Interviewer: The target is the beta subunit of phenylalanyl-tRNA synthetase: MITSTNKEAYPNTLIVILGHDEGRSSFEEKEDVTRVTNDKGETIGFNFFNVDKLIDFDKLPNGPVKLSDDELEALNKKLAEVGFDDKLEYGKPTLVYGYVKTCEKHPDSDHLHVTTIEVGDGEEHQIVCGAPNIAQGQKVVVALPGTLMPNGAQIWPGKLRGVDSYGMICSARELGLPHAPQKRGIMVVPDSFEVGAEFEPTKCDELIASGEITL

The starting design is a 92-residue minibinder: NDIEEELEFMERVLRELLEKAKEKGNEQLIRLVEYAMEVLERKVAAYYDDDDDDEEVRYSRNNLNLDAIFTMVLRRVKEDLGADEILDIYRR

Co-folded model of the target and the binder:
């Protein structure tokens, strides 16, 4: 679940994104709450207008937001009050360490590779990667579907030249790390990192600054 | 197709709303409509891009939920300009 603000474009409003906006969608407004649904009837988002009536909006950062349990409870109370049956919760971390199990050339590209990435709990994701340094046996940072990147990119399932991709393998620049090198490439973390553990931005940035992580 | 017709309709609606926001001098509505038009332009470009598997393009996307933003625009227009402005545009 993505929660975000844009205080310049739409002040006093909270955006909730639950699904990919690809194709036809519809919306239903009840009081200050709008629900967005896809053509399969699945809820893909909510807009909370006049949200300062529910939570302390001024304390929220601009852009990506992590709501507290009390803030989520207030939103869920409002949804139930206006008659929406949806319940908002963040779920599992979507930005995790992964292991590149396989890495093959893409059949229809000279610069893409098709990878199988282990992401913990016996889960594997096929991910298409265009980074010049991608290779089998690396530990990497993986943005799974439902991730909002620091640059505002949303990560959803898709196709790259006809091959399915269920995430993104991240560079230090895409992760917004202060010491990120200006060189193109994915960030490779030390072998000691635990596959499936949540990404640790401060720890990784310190390792970049010390020279232990070089991409 | 239905997606192309929807994108063209949204573009027409946003263009009309921007003109009316400028006539009223409503600076906040102007910024909101301009932002919505930018998101629409990105979605239109992605829809008509026949190189949909370009990894570099995918990494640079700022894909916000277009329907969520369009809903904000319609709500703000209703509040600031009145529901009749929306109905006039939809009837065109």
């Amino acid at each position: 679940m993505i929660t975000s603000t844009n205080k310049e474009a739409y002040p006093n409003t909270l955006i909730v994104i639950l699904g990919h906006d690809e194709g036809r969608s519809s919306f239903e407004e009840k009081e200050d709450v709008t629900r967005v649904t896809n053509d399969k009837g699945e809820t893909i988002g909510f807009n909370f207008f006049n949200v300062d009536k529910l939570i302390d909006f001024d304390k929220l950062p601009n852009g990506p937001v992590k709501l507290s349990d009390d803030e989520l409870e207030a939103l869920n109370k409002k949804l139930a009050e206006v008659g929406f049956d949806d319940k908002l919760e963040y779920g599992k971390p979507t930005l995790v360490y992964g292991y590149v199990k396989t890495c093959e050339k893409h059949p229809d590209s000279d610069h893409l590779h098709v990878t199988t990435i282990e992401v913990g709990d016996g889960e594997e994701h096929q991910i298409v990667c265009g980074a010049p340094n991608i290779a089998q046996g690396q530990k990497v940072v993986v943005a799974l579907p439902g991730t909002l990147m620091p640059n505002g990119a949303q990560i959803w399932p898709g196709k790259l030249r006809g091959v399915d991709s269920y995430g993104m393998i991240c560079s230090a620049r895409e992760l917004g790390l202060p010491h990120a090198p200006q060189k193109r490439g994915i960030m490779v973390v030390p072998d000691s990192f635990e596959v499936g553990a949540e990404f640790e931005p401060t720890k990784c940035d310190e390792l970049i600054a010390s020279g232990e992580i070089t991409l | 197709n239905d997606i192309e017709e929807e994108l063209e309709f949204m573009e027409r609606v946003l263009r009309e709303l921007l003109e009316k926001a400028k006539e009223k001098g409503n600076e906040q509505l102007i910024r909101l409509v301009e932002y919505a038009m930018e998101v629409l332009e990105r979605k239109v470009a992605a829809y008509y891009d026949d190189d949909d598997d370009d990894e570099e393009v995918r990494y640079s996307r700022n894909n916000l939920n277009l329907d969520a933003i369009f809903t904000m625009v319609l709500r703000r227009v209703k509040e600031d300009l009145g529901a009749d402005e929306i109905l006039d545009i939809y009837r065109r």

How does it sit on the target?

Designer: It has no reliably predicted placement. Each effect I describe rests on how a structure prediction model rates the interface, so structures and outcomes alike are computed, not measured.

Interviewer: What does M72→I, in the binder's third helix, do?

Designer: Predicted binding is greatly improved, and this becomes the parent, the design that further substitutions build on. The binder now has a defined pose, with I72 against target Y10, I15, N47 and F49. A stiffer, branched side chain probably fits this largely hydrophobic patch better than flexible methionine.

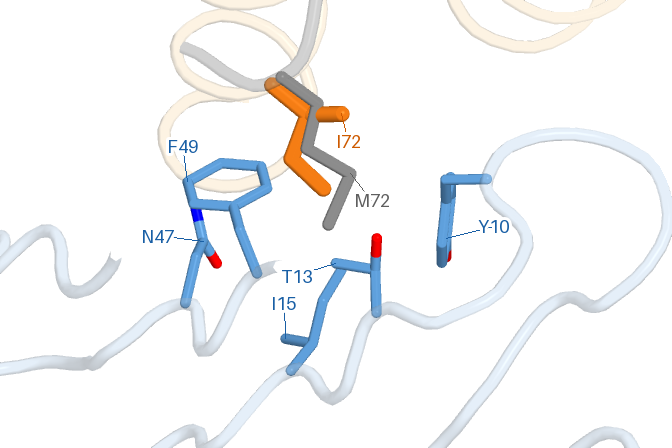
M72→I, with the old side chain gray, the new one orange, and target Y10, I15, N47 and F49 in blue. Here and below, any dashes link polar atoms that lie close in one sampled model; the description keeps to bonds found in a majority of the models.

Interviewer: And E6→N, D52→N and R75→Q together?

Designer: Predicted binding is reduced, so the parent stays. In helix 3, Q75 hydrogen-bonds to target E29 but lacks arginine's salt bridges to E29 and D32. Binder loop residue 52 also loses its salt bridge to target R161. Those lost charge pairs may outweigh a new hydrogen bond from N6, in helix 1, to the target's G23 backbone.

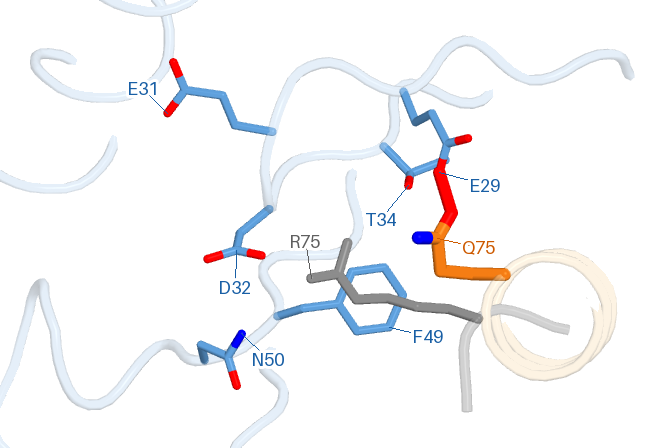
R75→Q beside target E29, E31, D32 and F49.

Interviewer: What about D54→S with A68→D?

Designer: The pair is computed to be strongly unfavorable and is dropped. No dependable pose remains. Binder D54, in the loop, has no lasting contact in the parent, whereas the backbone of A68, in helix 3, hydrogen-bonds to target N47. I suspect the cost of burying a charge at 68, though the substitutions aren't separated.

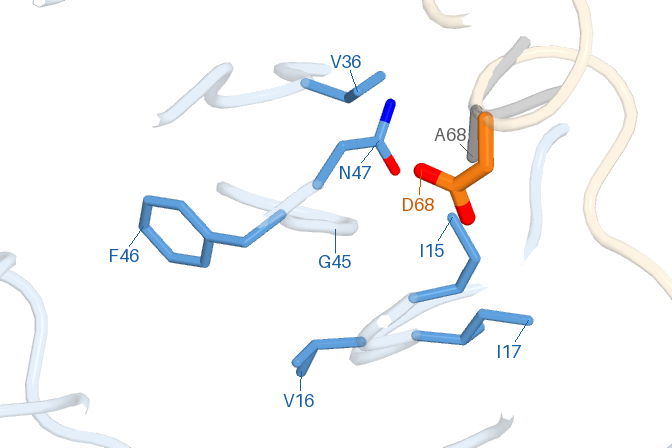
A68→D among target I15, V36, F46 and N47.

Interviewer: How do the loop substitutions R61→K and L64→V fare?

Designer: Predicted binding is improved, and both are carried forward. V64 rests on target I15, where leucine only grazes D21 and Q154, and K61 just brushes target G152. The backbones of binder S60 and N62 now hydrogen-bond to target Q154, in place of binder N63. The pair may seat the loop better along that strand.

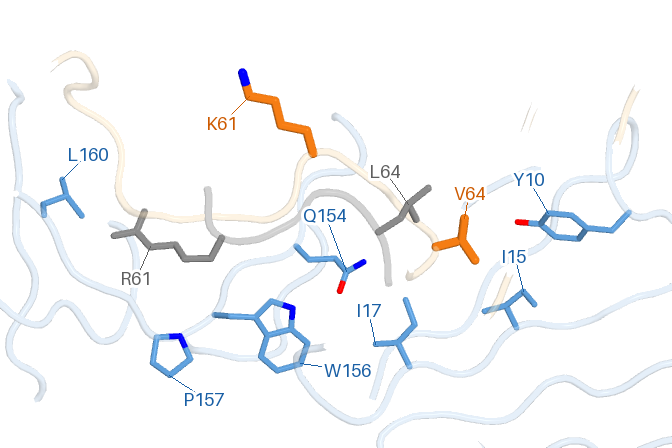
L64→V and R61→K with target Y10, I15, I17 and Q154.

Interviewer: What comes of S60→Q, V64→I and R75→Y?

Designer: They reduce predicted binding and aren't kept. The binder shifts, and its residues 60 and 64 let go of target Q154 and I15. Y75 still meets target F49 and hydrogen-bonds to D32, but a neutral tyrosine cannot form salt bridges. Any of these losses could contribute.

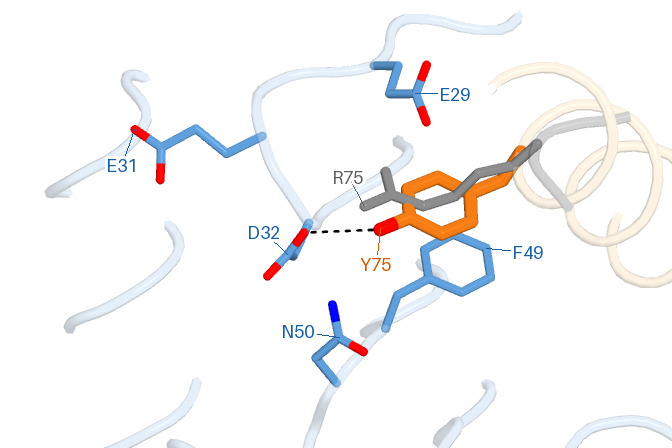
R75→Y near target E29, D32 and F49.

Interviewer: And N62→S alone?

Designer: Predicted binding is essentially unchanged, so the parent keeps N62. Either residue at this loop position bonds to target Q154 through its backbone, which may be why the swap matters little.

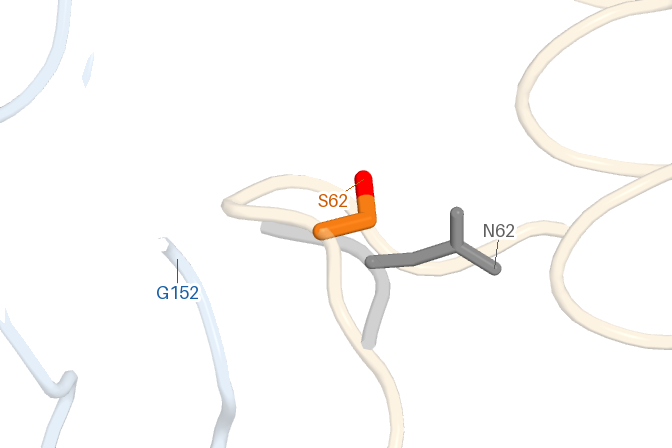
N62→S with target G152.

Interviewer: What happens with Q28→H, Y59→M and D67→M?

Designer: This round is computed to be favorable and gives the new parent. In the loop, M59 keeps tyrosine's contacts with target A153 and I155 and adds M168. In helix 3, M67 gives up a hydrogen bond to target S25 but lies across S25, F27 and V36. H28, in helix 2, loses glutamine's bonds to the target backbone at E8 and A9. Broader nonpolar contact plausibly outweighs the lost bonds, but no single substitution can take the credit.

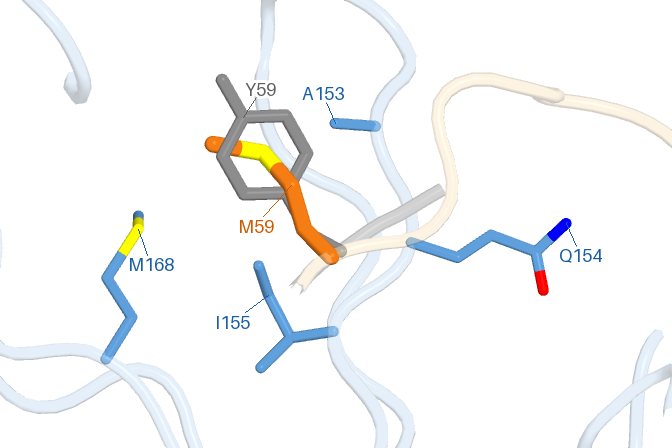
Y59→M beside target A153, I155 and M168.

Interviewer: How about D50→K and L74→K?

Designer: They leave predicted binding about the same, and neither is adopted. Binder loop residue 50 makes no persistent contact either way. K74, in helix 3, lies against target F27 and forms a salt bridge with E29, so an added charge pair need not bring a gain.

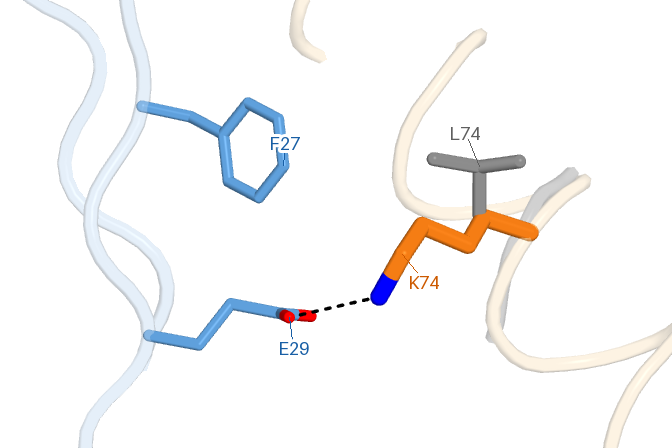
L74→K with target F27 and E29.

Interviewer: And S60→D with N65→S, in the loop?

Designer: Predicted binding is effectively unchanged, and the parent stands. D60 preserves the backbone pairing with target Q154. S65 still touches target D21 but lacks asparagine's hydrogen bonds to G19 and Q154, which seem dispensable in this combination.

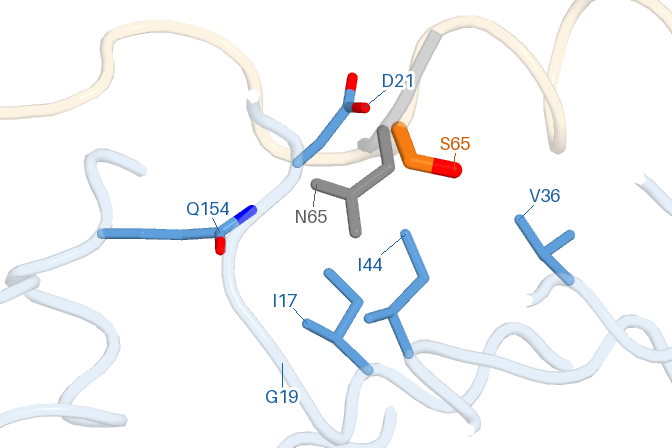
N65→S among target G19, D21 and Q154.

Interviewer: What do S60→E and L74→I do?

Designer: They are computed to be unfavorable and are set aside. E60 loses the backbone pairing with target Q154, and I74 loses leucine's faint contact with target F27. Elsewhere, binder K43 parts from target D21 and G23. Since aspartate is tolerated at 60, negative charge alone is an unlikely explanation.

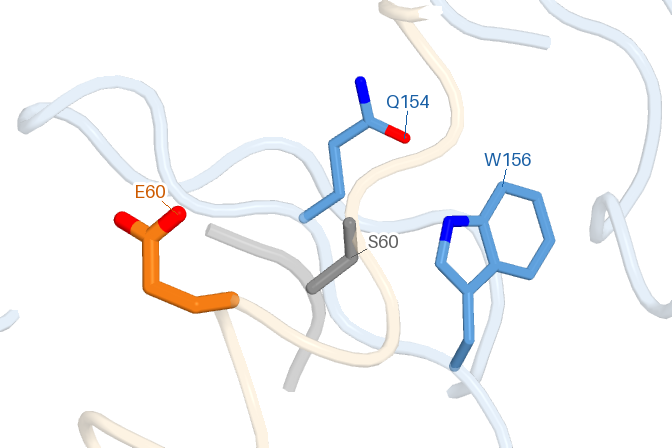
S60→E near target Q154 and W156.

Interviewer: What is the effect of E6→Y and K43→L?

Designer: Predicted binding is sharply reduced, so the parent stays. In helix 2, leucine cannot replace lysine's salt bridge to target D21 or its hydrogen bond to the G23 backbone. Y6 leans on target G23 and R24 but loses glutamate's bond to the S25 backbone. Binder S60 and N62 also lose their bonds to target Q154. The target stretch from D21 to S25 appears to prefer polar partners.

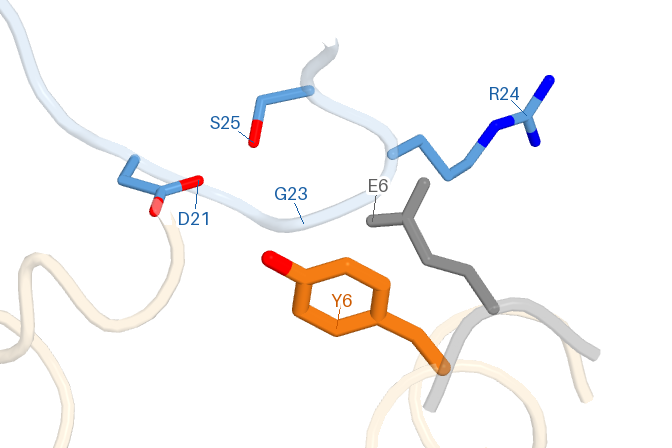
E6→Y beside target D21, G23, R24 and S25.

Interviewer: And S60→A with T71→A?

Designer: That pair reduces predicted binding and is discarded. In helix 3, A71 still touches target F27, but without threonine's methyl and hydroxyl it loses the T34 contact and the hydrogen bond to N47. A60 no longer pairs with target Q154, so either site could be responsible.

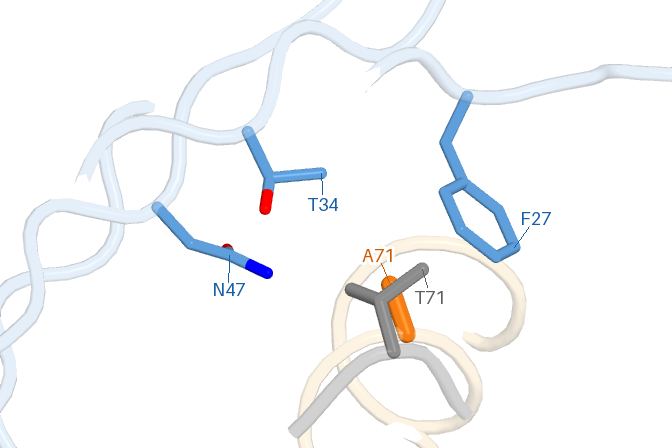
T71→A with target F27, T34 and N47.

Interviewer: How does a round of L32→A, D50→K and M67→A turn out?

Designer: It is computed to be highly unfavorable, and none is retained. The pose moves, and A67 loses methionine's spread over target S25, F27 and V36. A32, in helix 2, contacts target Y10, while K50 only skims target R161. D50→K also appears in a neutral round, so I suspect the lost packing at 67, without excluding a role for 32.

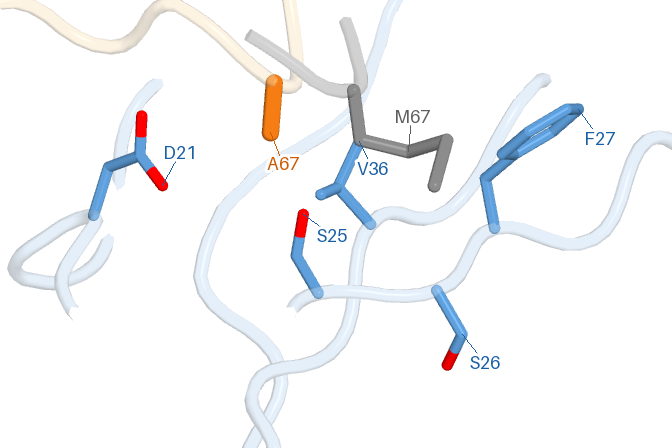
M67→A near target S25, F27 and V36.

Interviewer: What about A68→N by itself?

Designer: Predicted binding is practically unchanged, so alanine stays. N68 touches target I15 and adds hydrogen bonds to N47 and the F46 backbone, perhaps only repaying the cost of shedding water. Asparagine is about the size of aspartate, which points to charge more than bulk in the A68→D round.

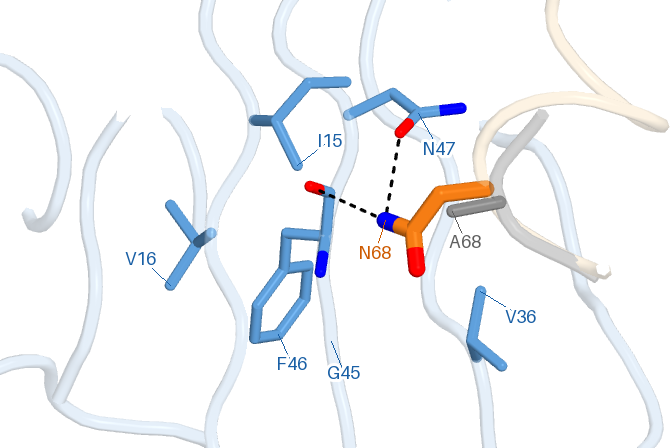
A68→N among target I15, F46 and N47.

Interviewer: And V64→S, I72→L and R75→E?

Designer: Predicted binding is greatly reduced, and the parent is kept. With no trustworthy pose, I can only reason from the old contacts. E75 would put an acid beside target E29 and D32, L72 would alter the fit against target Y10 and F49, and S64 would bring a hydroxyl to a mostly nonpolar spot.

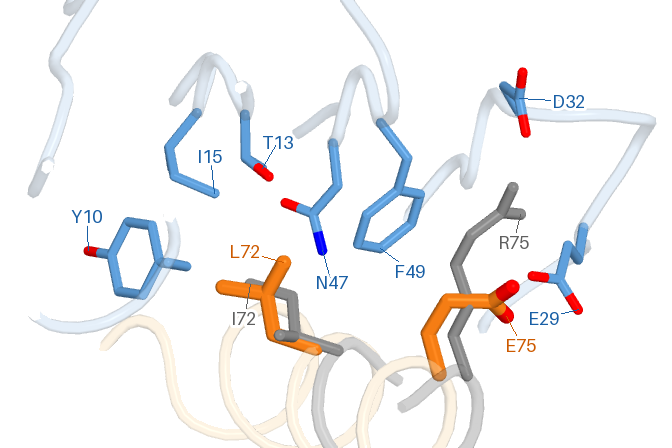
I72→L and R75→E with target Y10, E29, D32 and F49.

Interviewer: Which design is best overall?

Designer: The one carrying Q28→H, Y59→M, R61→K, L64→V, D67→M and M72→I. Its interface is confidently modelled, and predicted binding is greatly improved over the start. Its sequence is: NDIEEELEFMERVLRELLEKAKEKGNEHLIRLVEYAMEVLERKVAAYYDDDDDDEEVRMSKNNVNLMAIFTIVLRRVKEDLGADEILDIYRR

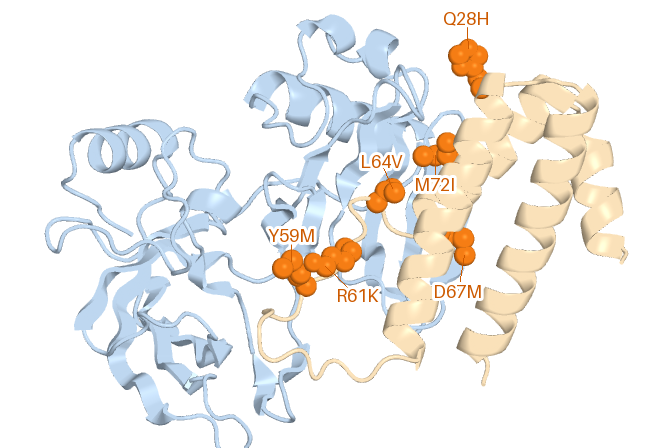
The whole final complex, with the target pale blue, the binder pale orange and side chains that differ from the start as orange spheres.

Interviewer: So what does this target want from a binder?

Designer: The predictions favor an interface centred on helix 3. The clearest case is isoleucine at 72, against target Y10, N47 and F49. Evidence from combined substitutions supports a long nonpolar side chain at 67 over target F27 and V36, threonine at 71 bonding to target N47, and arginine at 75 facing target E29 and D32.

Around that core, they favor binder K43 and E6 as polar partners for the target's D21 to S25 stretch. They also favor a binder loop with methionine at 59 on target A153, I155 and M168, valine at 64, and backbone bonds from 60 and 62 to target Q154.

They argue against an acid at 68, removing the positive charge at 43 or 75, trimming 67 or 71 to alanine, and pulling the loop off target Q154. Extra polar contacts from binder 68 or 74 bring no computed gain.